Antibody Fv substitutions against a Carnobacterium DUF1033 domain-containing protein

Target sequence: MFQVIELQGEYEPWWFFDDWKEQISQIKTFEIFDEALIDYQKKFELLYNEFPSYQTKKQYLAAFWDDEQNEYCPECEDDIQLFHSVMLLKEYNVIE

Starting Fv, numbered sequentially along its heavy (H:) and light (L:) chains, with target residues left unprefixed below: VH: QVQLLESGAELARPGASVKLSCKASGYTDPVYEDQWVRQRPGQGLEWIGAIYPHFGIIRYSQKFKGKATLTADTSSSTASMQLSSLASEDSAVYYCARYVRREEYWGQGTSVTVSS VL: DIQMTQSPSSLSASLGGKVTITCKANQDVDIWLAWYQHKPGKGPRLLIYYTNKLQSGISSRFSGSGSGRDYSFSISNLEPEDAATYYCLQSEYYPYTFGGGTKLEIK

This is the structural model for those sequences.
């Protein structure tokens, strides 16, 4: 089973901090890799067209952001960078 | 501005192969999709296939599987299409296109004429 | 493969008028529908992407709408240079597929 996962949060998806699943906004599951890959590519493309900055890790982890679109964190008393991300995983594991 | 320059016109005999190229110049990004389209005389546009190097995607229309082979050289920003076993039905104008960040660029077209 | 049924196959219209062209898909293609203009001797030109988004540098006289399987494309205030063949293209599913085309003549 393959997962295409969309996330929004305070950090890039590849860190997998203990609370990383709290950033998930959508999960789609596929039995066939080619179908998951096309879904990942389309989600990537939408973000790629919307945001000026991006970074990828491994084959199928991507984060997107705009340096001028930050979110105020009351507990931090400071602005934080918001990341919009997409991942393609196999059995909820990073594909090497 | 990105510009796509296609290779020159081809005149070929039935059964031969030709290789068409499409070179992008100007600003580019490593994330792009190249597509190949043809128009036979008096016919509409036909989608042949696409190559998306960043994702490792290569896909063909069913009609062109075995006929067309797409490759990309990302270091030279050149896409290529090989057409094999040419027949008179393959006489057409062939276009390449590149999609990058909501912008789409088209080559000028390459004429392929297959005659005995 | 997705079949795109484009209508009409040809039409004639007067300067300053409005025309509407339709494409119907045999499956849901969501937002992934584009409209192209093609003139003899030139490469195709993208006019509308994501169903209703105007491509950079294209006149707002061109517009698109639709969802699911049913999509429309319109040209308002027709000008002589609008004489061309117009195509829809779905890109939800590989292989991508064009509609059959609509040849527009300006009287």
């Amino acid at each position: 089973m393959f997962q295409v996962i969309e996330l929004q949060g305070e950090y890039e998806p590849w860190w997998f901090f203990d609370d990383w699943k709290e950033q998930i906004s959508q999960i789609k599951t596929f039995e066939i890799f080619d179908e998951a890959l096309i879904d990942y590519q389309k989600k990537f493309e939408l973000l790629y067209n919307e945001f000026p900055s991006y970074q990828t890790k491994k084959q199928y982890l991507a984060a997107f952001w705009d340096d001028e679109q930050n979110e105020y964190c009351p507990e931090c008393e400071d602005d934080i960078q918001l990341f919009h991300s997409v991942m393609l995983l196999k059995e909820y594991n990073v594909i090497e | 501005q990105v510009q796509l320059l296609e290779s020159g016109a081809e005149l070929a005999r039935p059964g031969a192969s030709v290789k068409l190229s499409c070179k992008a110049s100007g600003y580019t990004d490593p994330v792009y999709e190249d597509q190949w389209v043809r128009q036979r005389p008096g016919q509409g546009l036909e989608w042949i296939g696409a190559i998306y190097p960043h994702f490792g995607i290569i896909r063909y229309s069913q009609k062109f599987k075995g006929k067309a082979t797409l490759t990309a050289d990302t270091s030279s920003s050149t896409a290529s299409m090989q057409l094999s076993s040419l027949a008179s039905e393959d006489s057409a104008v062939y276009y390449c296109a590149r999609y990058v960040r909501r912008e789409e660029y088209w080559g000028q077209g390459t004429s392929v004429t297959v005659s005995s | 493969d997705i079949q795109m049924t484009q209508s009409p196959s040809s039409l004639s219209a007067s300067l300053g008028g409005k025309v509407t062209i339709t494409c119907k898909a045999n499956q849901d293609v969501d937002i992934w529908l584009a409209w192209y203009q093609h003139k003899p001797g030139k490469g195709p030109r993208l006019l509308i992407y994501y169903t209703n988004k105007l491509q950079s540098g294209i006149s707002s006289r061109f517009s698109g709408s639709g969802s699911g399987r049913d999509y429309s494309f319109s040209i308002s205030n027709l000008e002589p240079e609008d004489a061309a063949t117009y195509y829809c293209l779905q890109s939800e599913y590989y292989p991508y597929t064009f509609g059959g085309g609509t040849k527009l003549e300006i009287k």

All structures and binding effects here are predictions from computer models, not measurements.

1. Problem: Is the L:I31L variant predicted to bind less well than the reference, the best design so far? Solution: Yes, weaker binding is predicted. In CDR-L1, L:Ile31 grazes target Leu46, whereas leucine makes no steady contact. Hydrogen bonds from H:Arg101 to the Tyr48 backbone and from L:Tyr50 to Asn49 also disappear, perhaps outweighing new heavy-chain packing.

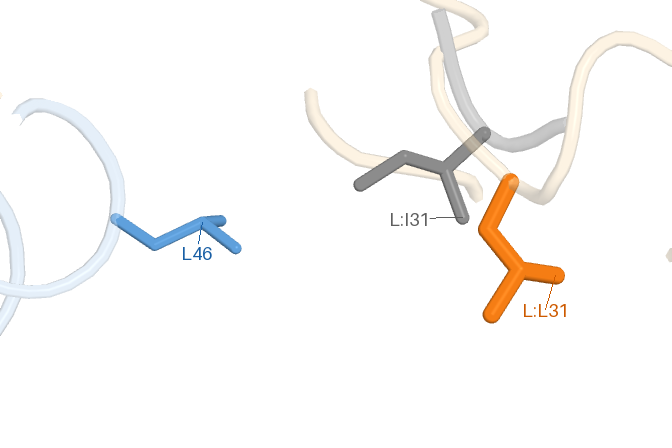
L:I31L near target Leu46, with the old side chain gray, the new one orange and target residues blue. These views use one predicted model apiece and draw its polar contacts as dashes; the text follows the consensus of the predictions, so the two can differ.

2. Problem: What happens to binding when the binder carries L:S91T? Solution: Predicted binding stays about level. This CDR-L3 residue hydrogen-bonds to target Lys42 through its backbone, which threonine does equally. The reference stands.

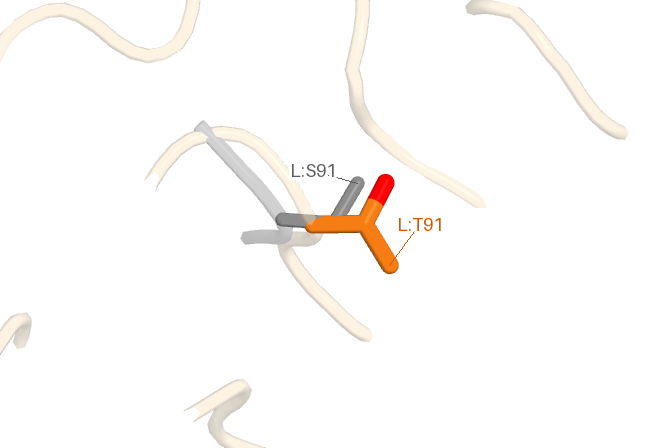
L:S91T, with no target residue close enough to draw.

3. Problem: Is the combined effect of H:V31I, H:Y99T, L:Y50F and L:Y94T on predicted affinity enhancing, neutral or detrimental? Solution: Detrimental. H:Ile31 preserves the packing on target Phe44, Tyr48 and Tyr54. However, H:Thr99 loses tyrosine's hydrogen bonds to Glu45 and Asn49, L:Phe50 lacks the hydroxyl that bonded to Asn49, and L:Thr94 leaves Ile38. A new salt bridge from L:Glu92 to Lys42 apparently cannot compensate, though no single substitution can be blamed.

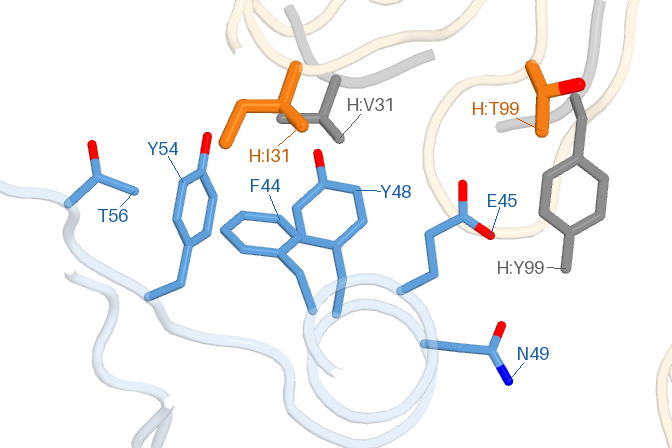
H:V31I and H:Y99T with target Phe44, Glu45, Tyr48, Asn49, Tyr54 and Thr56.

4. Problem: Comment on whether H:Y99W favours or disfavours binding. Solution: It favours predicted binding and enters the reference. In CDR-H3, tryptophan keeps tyrosine's hydrogen bond to target Glu45 but drops the one to Asn49. H:Arg101 gains a bond to Tyr48, while bonds involving the Phe51 and H:Arg102 backbones vanish. These contacts do not clearly explain the gain.

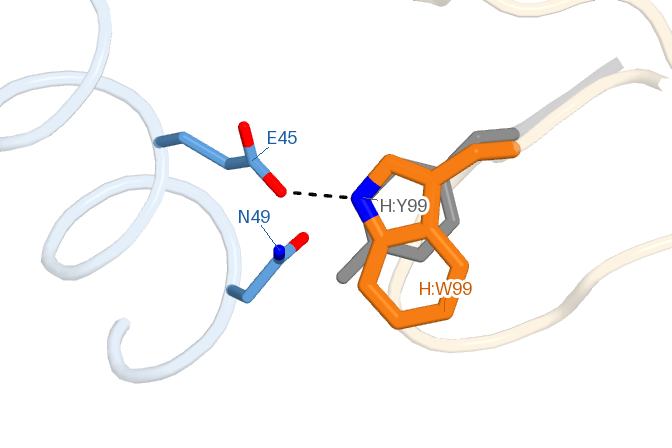
H:Y99W with target Glu45 and Asn49.

5. Problem: Do H:V31I, H:H54F, H:R101K and L:Y93R together improve modelled binding, or are they a liability? Solution: They improve modelled binding, and all are carried forward. H:Ile31 adds target Tyr54 to valine's contacts with Phe44 and Tyr48, and H:Phe54 replaces histidine against Phe44. H:Lys101 packs on Tyr48 without arginine's hydrogen bonds, while L:Arg93 newly brushes Lys42. Fuller hydrophobic cover of the aromatic patch may help, but individual credit is unresolved.

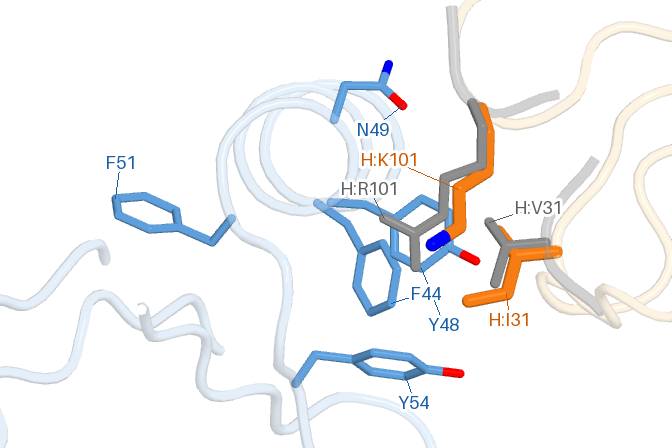
H:V31I and H:R101K with target Phe44, Tyr48, Asn49, Phe51 and Tyr54.

6. Problem: Is the H:I57V variant expected to bind less well than the reference? Solution: No, comparable binding is expected. The shorter CDR-H2 side chain still packs against target Leu37 and Ile38 but leaves Gln41, which gains a hydrogen bond from L:Tyr94. The reference keeps isoleucine.

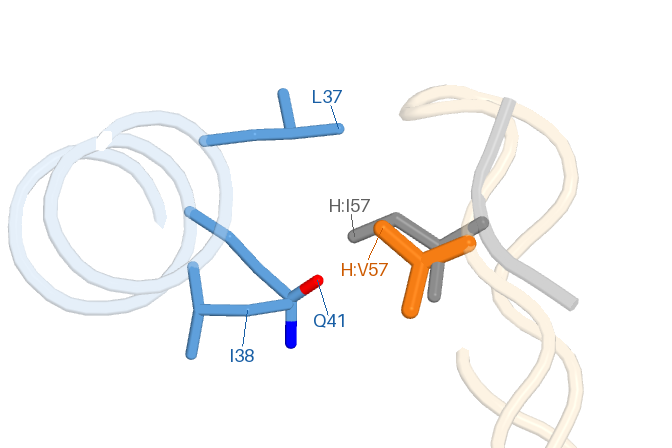
H:I57V with target Leu37, Ile38 and Gln41.

7. Problem: What happens to binding with L:Y94E? Solution: Predicted binding deteriorates sharply. The CDR-L3 tyrosine rests on target Ile38, which glutamate only skims, and H:Ile57 loses its Ile38 contact too. A carboxylate is probably a poor partner for this hydrophobic spot.

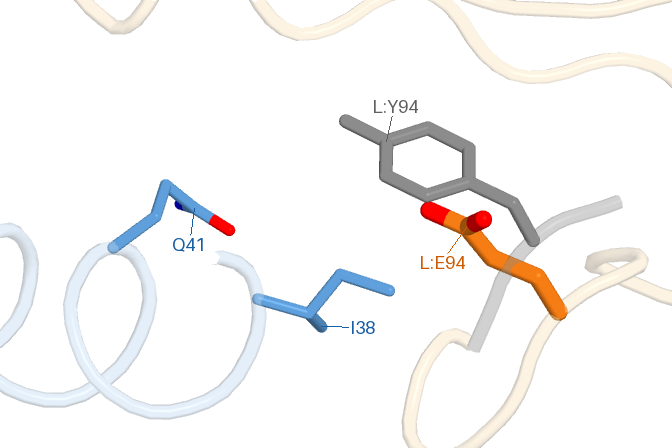
L:Y94E with target Ile38 and Gln41.

8. Problem: Classify the joint effect of H:P30H, H:Y52F, H:R102K and L:Y50P on modelled affinity: enhancing, neutral or detrimental? Solution: Strongly detrimental. In the reference, H:Pro30 grazes target Tyr54, H:Tyr52 hydrogen-bonds to Glu45, H:Arg102 lies against Asn49, and L:Tyr50 engages Leu46 and Asn49. Removing both tyrosine hydroxyls and altering loop prolines could all matter, but the variant cannot be placed reliably on the target, so its contacts are unknown.

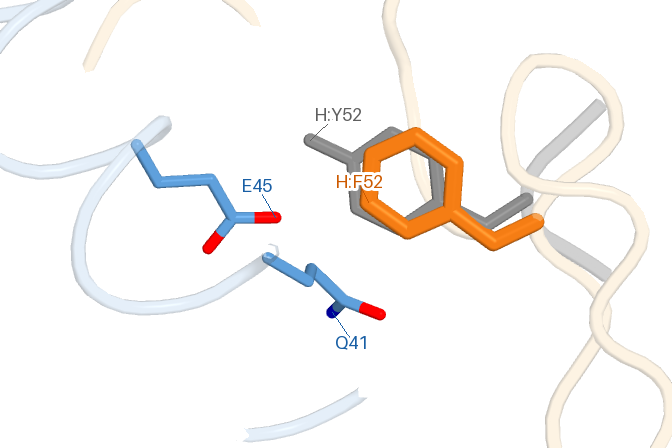
H:Y52F with target Gln41 and Glu45.

9. Problem: Comment on whether combining H:D29F, H:Y52F, H:G56D and L:R93Y favours or disfavours binding. Solution: It is expected to disfavour binding. H:Phe29 gives up aspartate's hydrogen bond to target Tyr48. H:Phe52 packs on Gln41 and Glu45 but cannot hydrogen-bond, and neither H:Asp56 nor L:Tyr93 makes steady contact. Glu45 also loses its bond from H:Trp99 and now lies near the like-charged H:Glu33, plausibly a poor setting for its carboxylate.

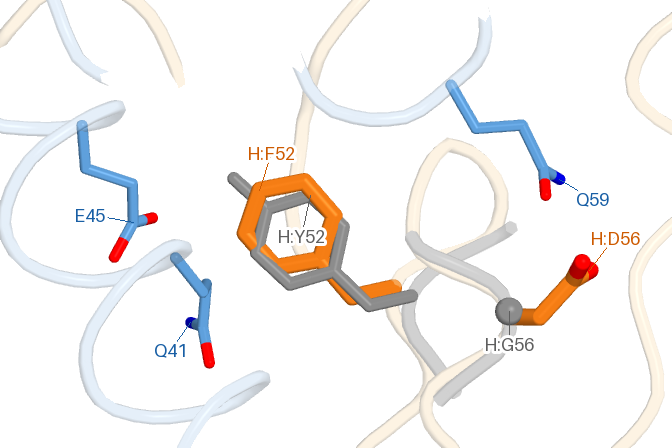
H:Y52F and H:G56D with target Gln41, Glu45 and Gln59.

10. Problem: Does H:I57Y improve computed binding, or is it a liability? Solution: It is a major predicted liability. Tyrosine keeps contact with target Leu37 and Gln41 and adds a hydrogen bond to the latter, but loses Ile38. Since valine is tolerated, this site seems to prefer a compact aliphatic side chain to a bulky ring.

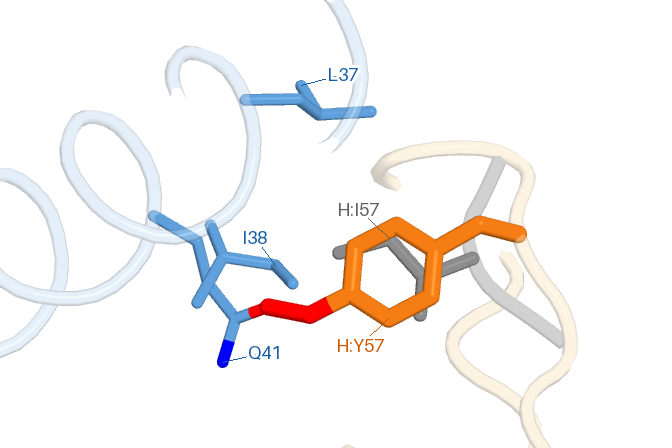
H:I57Y with target Leu37, Ile38 and Gln41.

11. Problem: Is the H:E103G variant predicted to bind less well than the reference? Solution: No, better binding is predicted, and it becomes the reference. Neither residue steadily contacts the target, yet H:Tyr27 gains a hydrogen bond to Tyr48, H:Asp29 gains one to Tyr54, and H:Lys101 packs on Asn49. Glycine may let CDR-H3 settle differently, or removing a negative charge may suit this acidic target.

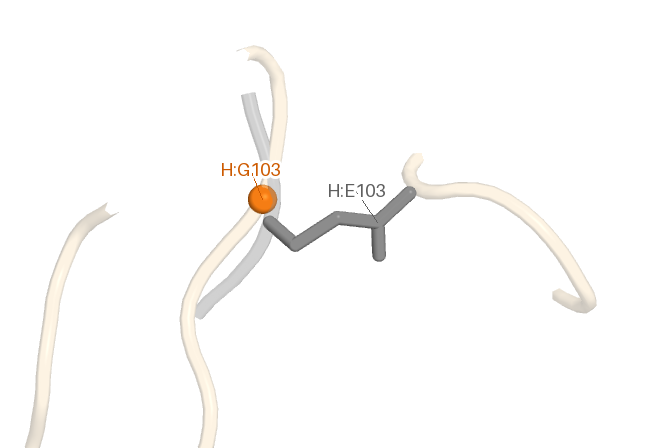
H:E103G, with no target residue near enough to show.

12. Problem: What happens to binding when the binder carries H:R102A? Solution: Computed binding stays roughly level. Alanine loses arginine's packing and side-chain hydrogen bond at target Asn49 but retains the bond from its own backbone, suggesting that the side chain adds little. The reference is unchanged.

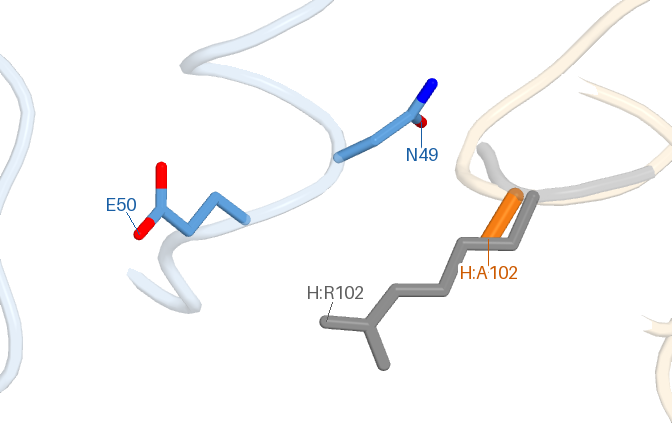
H:R102A with target Asn49 and Glu50.

13. Problem: Taken together, are H:D29W, H:K101S, L:W32V and L:Y94F enhancing, neutral or detrimental? Solution: Severely detrimental to predicted affinity. The reference uses H:Asp29 to hydrogen-bond to target Tyr48 and Tyr54, H:Lys101 to reach the Tyr48 and Phe51 backbones, L:Trp32 to cover Lys42 and Leu46, and L:Tyr94 to cover Ile38. No dependable binding arrangement emerges for the variant, so the loss cannot be apportioned.

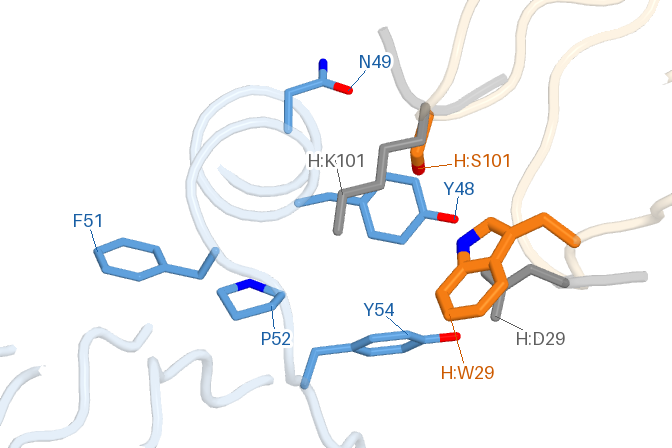
H:K101S and H:D29W, overlaid on the reference pose, with target Tyr48, Asn49, Phe51, Pro52 and Tyr54.

14. Problem: Comment on whether H:E33T, H:K101R, H:G103M and L:S91Y jointly favour or disfavour binding. Solution: They strongly disfavour modelled binding. H:Arg101 bonds to target Tyr48 but loses lysine's contacts with Asn49 and Phe51. H:Thr33 and L:Tyr91 merely brush Glu45 and Lys42, respectively, and H:Met103 makes no steady contact. The H:Tyr27 and H:Asp29 bonds gained with H:Gly103 disappear, consistent with a role for glycine, although the other substitutions may contribute.

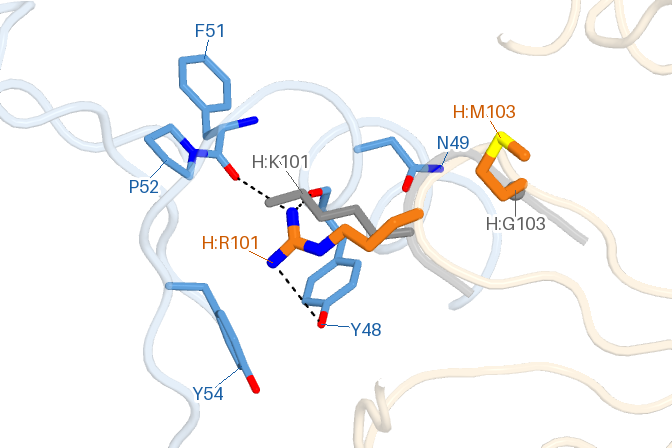
H:K101R and H:G103M with target Tyr48, Asn49, Phe51, Pro52 and Tyr54.

15. Problem: Does L:S91G improve modelled binding, or is it a liability? Solution: Neither; it is predicted to be neutral. Serine now only skims target Lys42, and glycine restores the backbone hydrogen bond without evident benefit. The reference keeps serine.

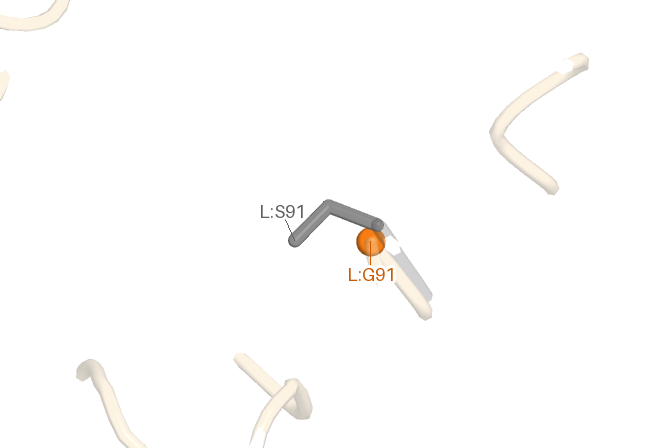
L:S91G, with no target residue within drawing range.

The best design is variant 11, carrying H:V31I, H:H54F, H:Y99W, H:R101K, H:E103G and L:Y93R. It has a confidently modelled interface and far better predicted binding than the start.

Final sequence: VH: QVQLLESGAELARPGASVKLSCKASGYTDPIYEDQWVRQRPGQGLEWIGAIYPFFGIIRYSQKFKGKATLTADTSSSTASMQLSSLASEDSAVYYCARWVKRGEYWGQGTSVTVSS VL: DIQMTQSPSSLSASLGGKVTITCKANQDVDIWLAWYQHKPGKGPRLLIYYTNKLQSGISSRFSGSGSGRDYSFSISNLEPEDAATYYCLQSERYPYTFGGGTKLEIK

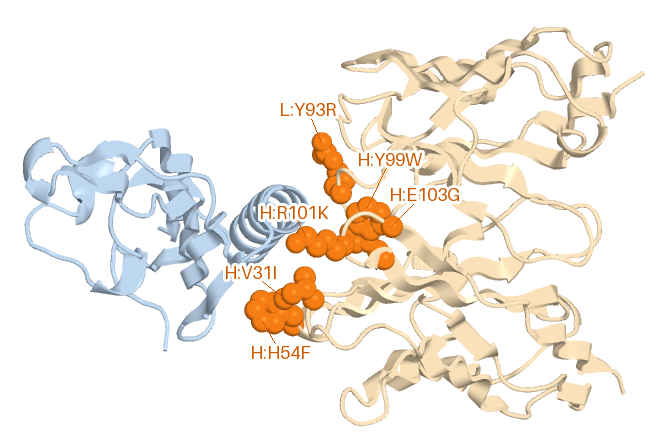
The final complex, with the target pale blue, the binder pale orange and side chains differing from the start as orange spheres.

The predictions favour hydrophobic cover of the target's helical face, edged with hydrogen bonds. H:Ile31, H:Phe54 and H:Phe55 cover the aromatic patch around Phe44, while L:Trp32 and L:Tyr50 cover Leu46. The Leu37 and Ile38 end suits isoleucine or valine at H:57 and tyrosine at L:94, with H:Arg59 pairing with Asp34.

Polar partners come from H:Tyr27 and H:Asp29 for Tyr48 and Tyr54, H:Tyr52 for Glu45, L:Tyr50 and the H:102 backbone for Asn49, and H:Lys101 for the Tyr48 and Phe51 backbones. Tryptophan at H:99 and glycine at H:103 are favoured, although neither makes steady contact in the final model. L:91 tolerates small residues, and H:102 tolerates alanine. The predictions argue against leucine at L:31, tyrosine at H:57, glutamate at L:94, and combinations that strip away several of these polar or aromatic contacts.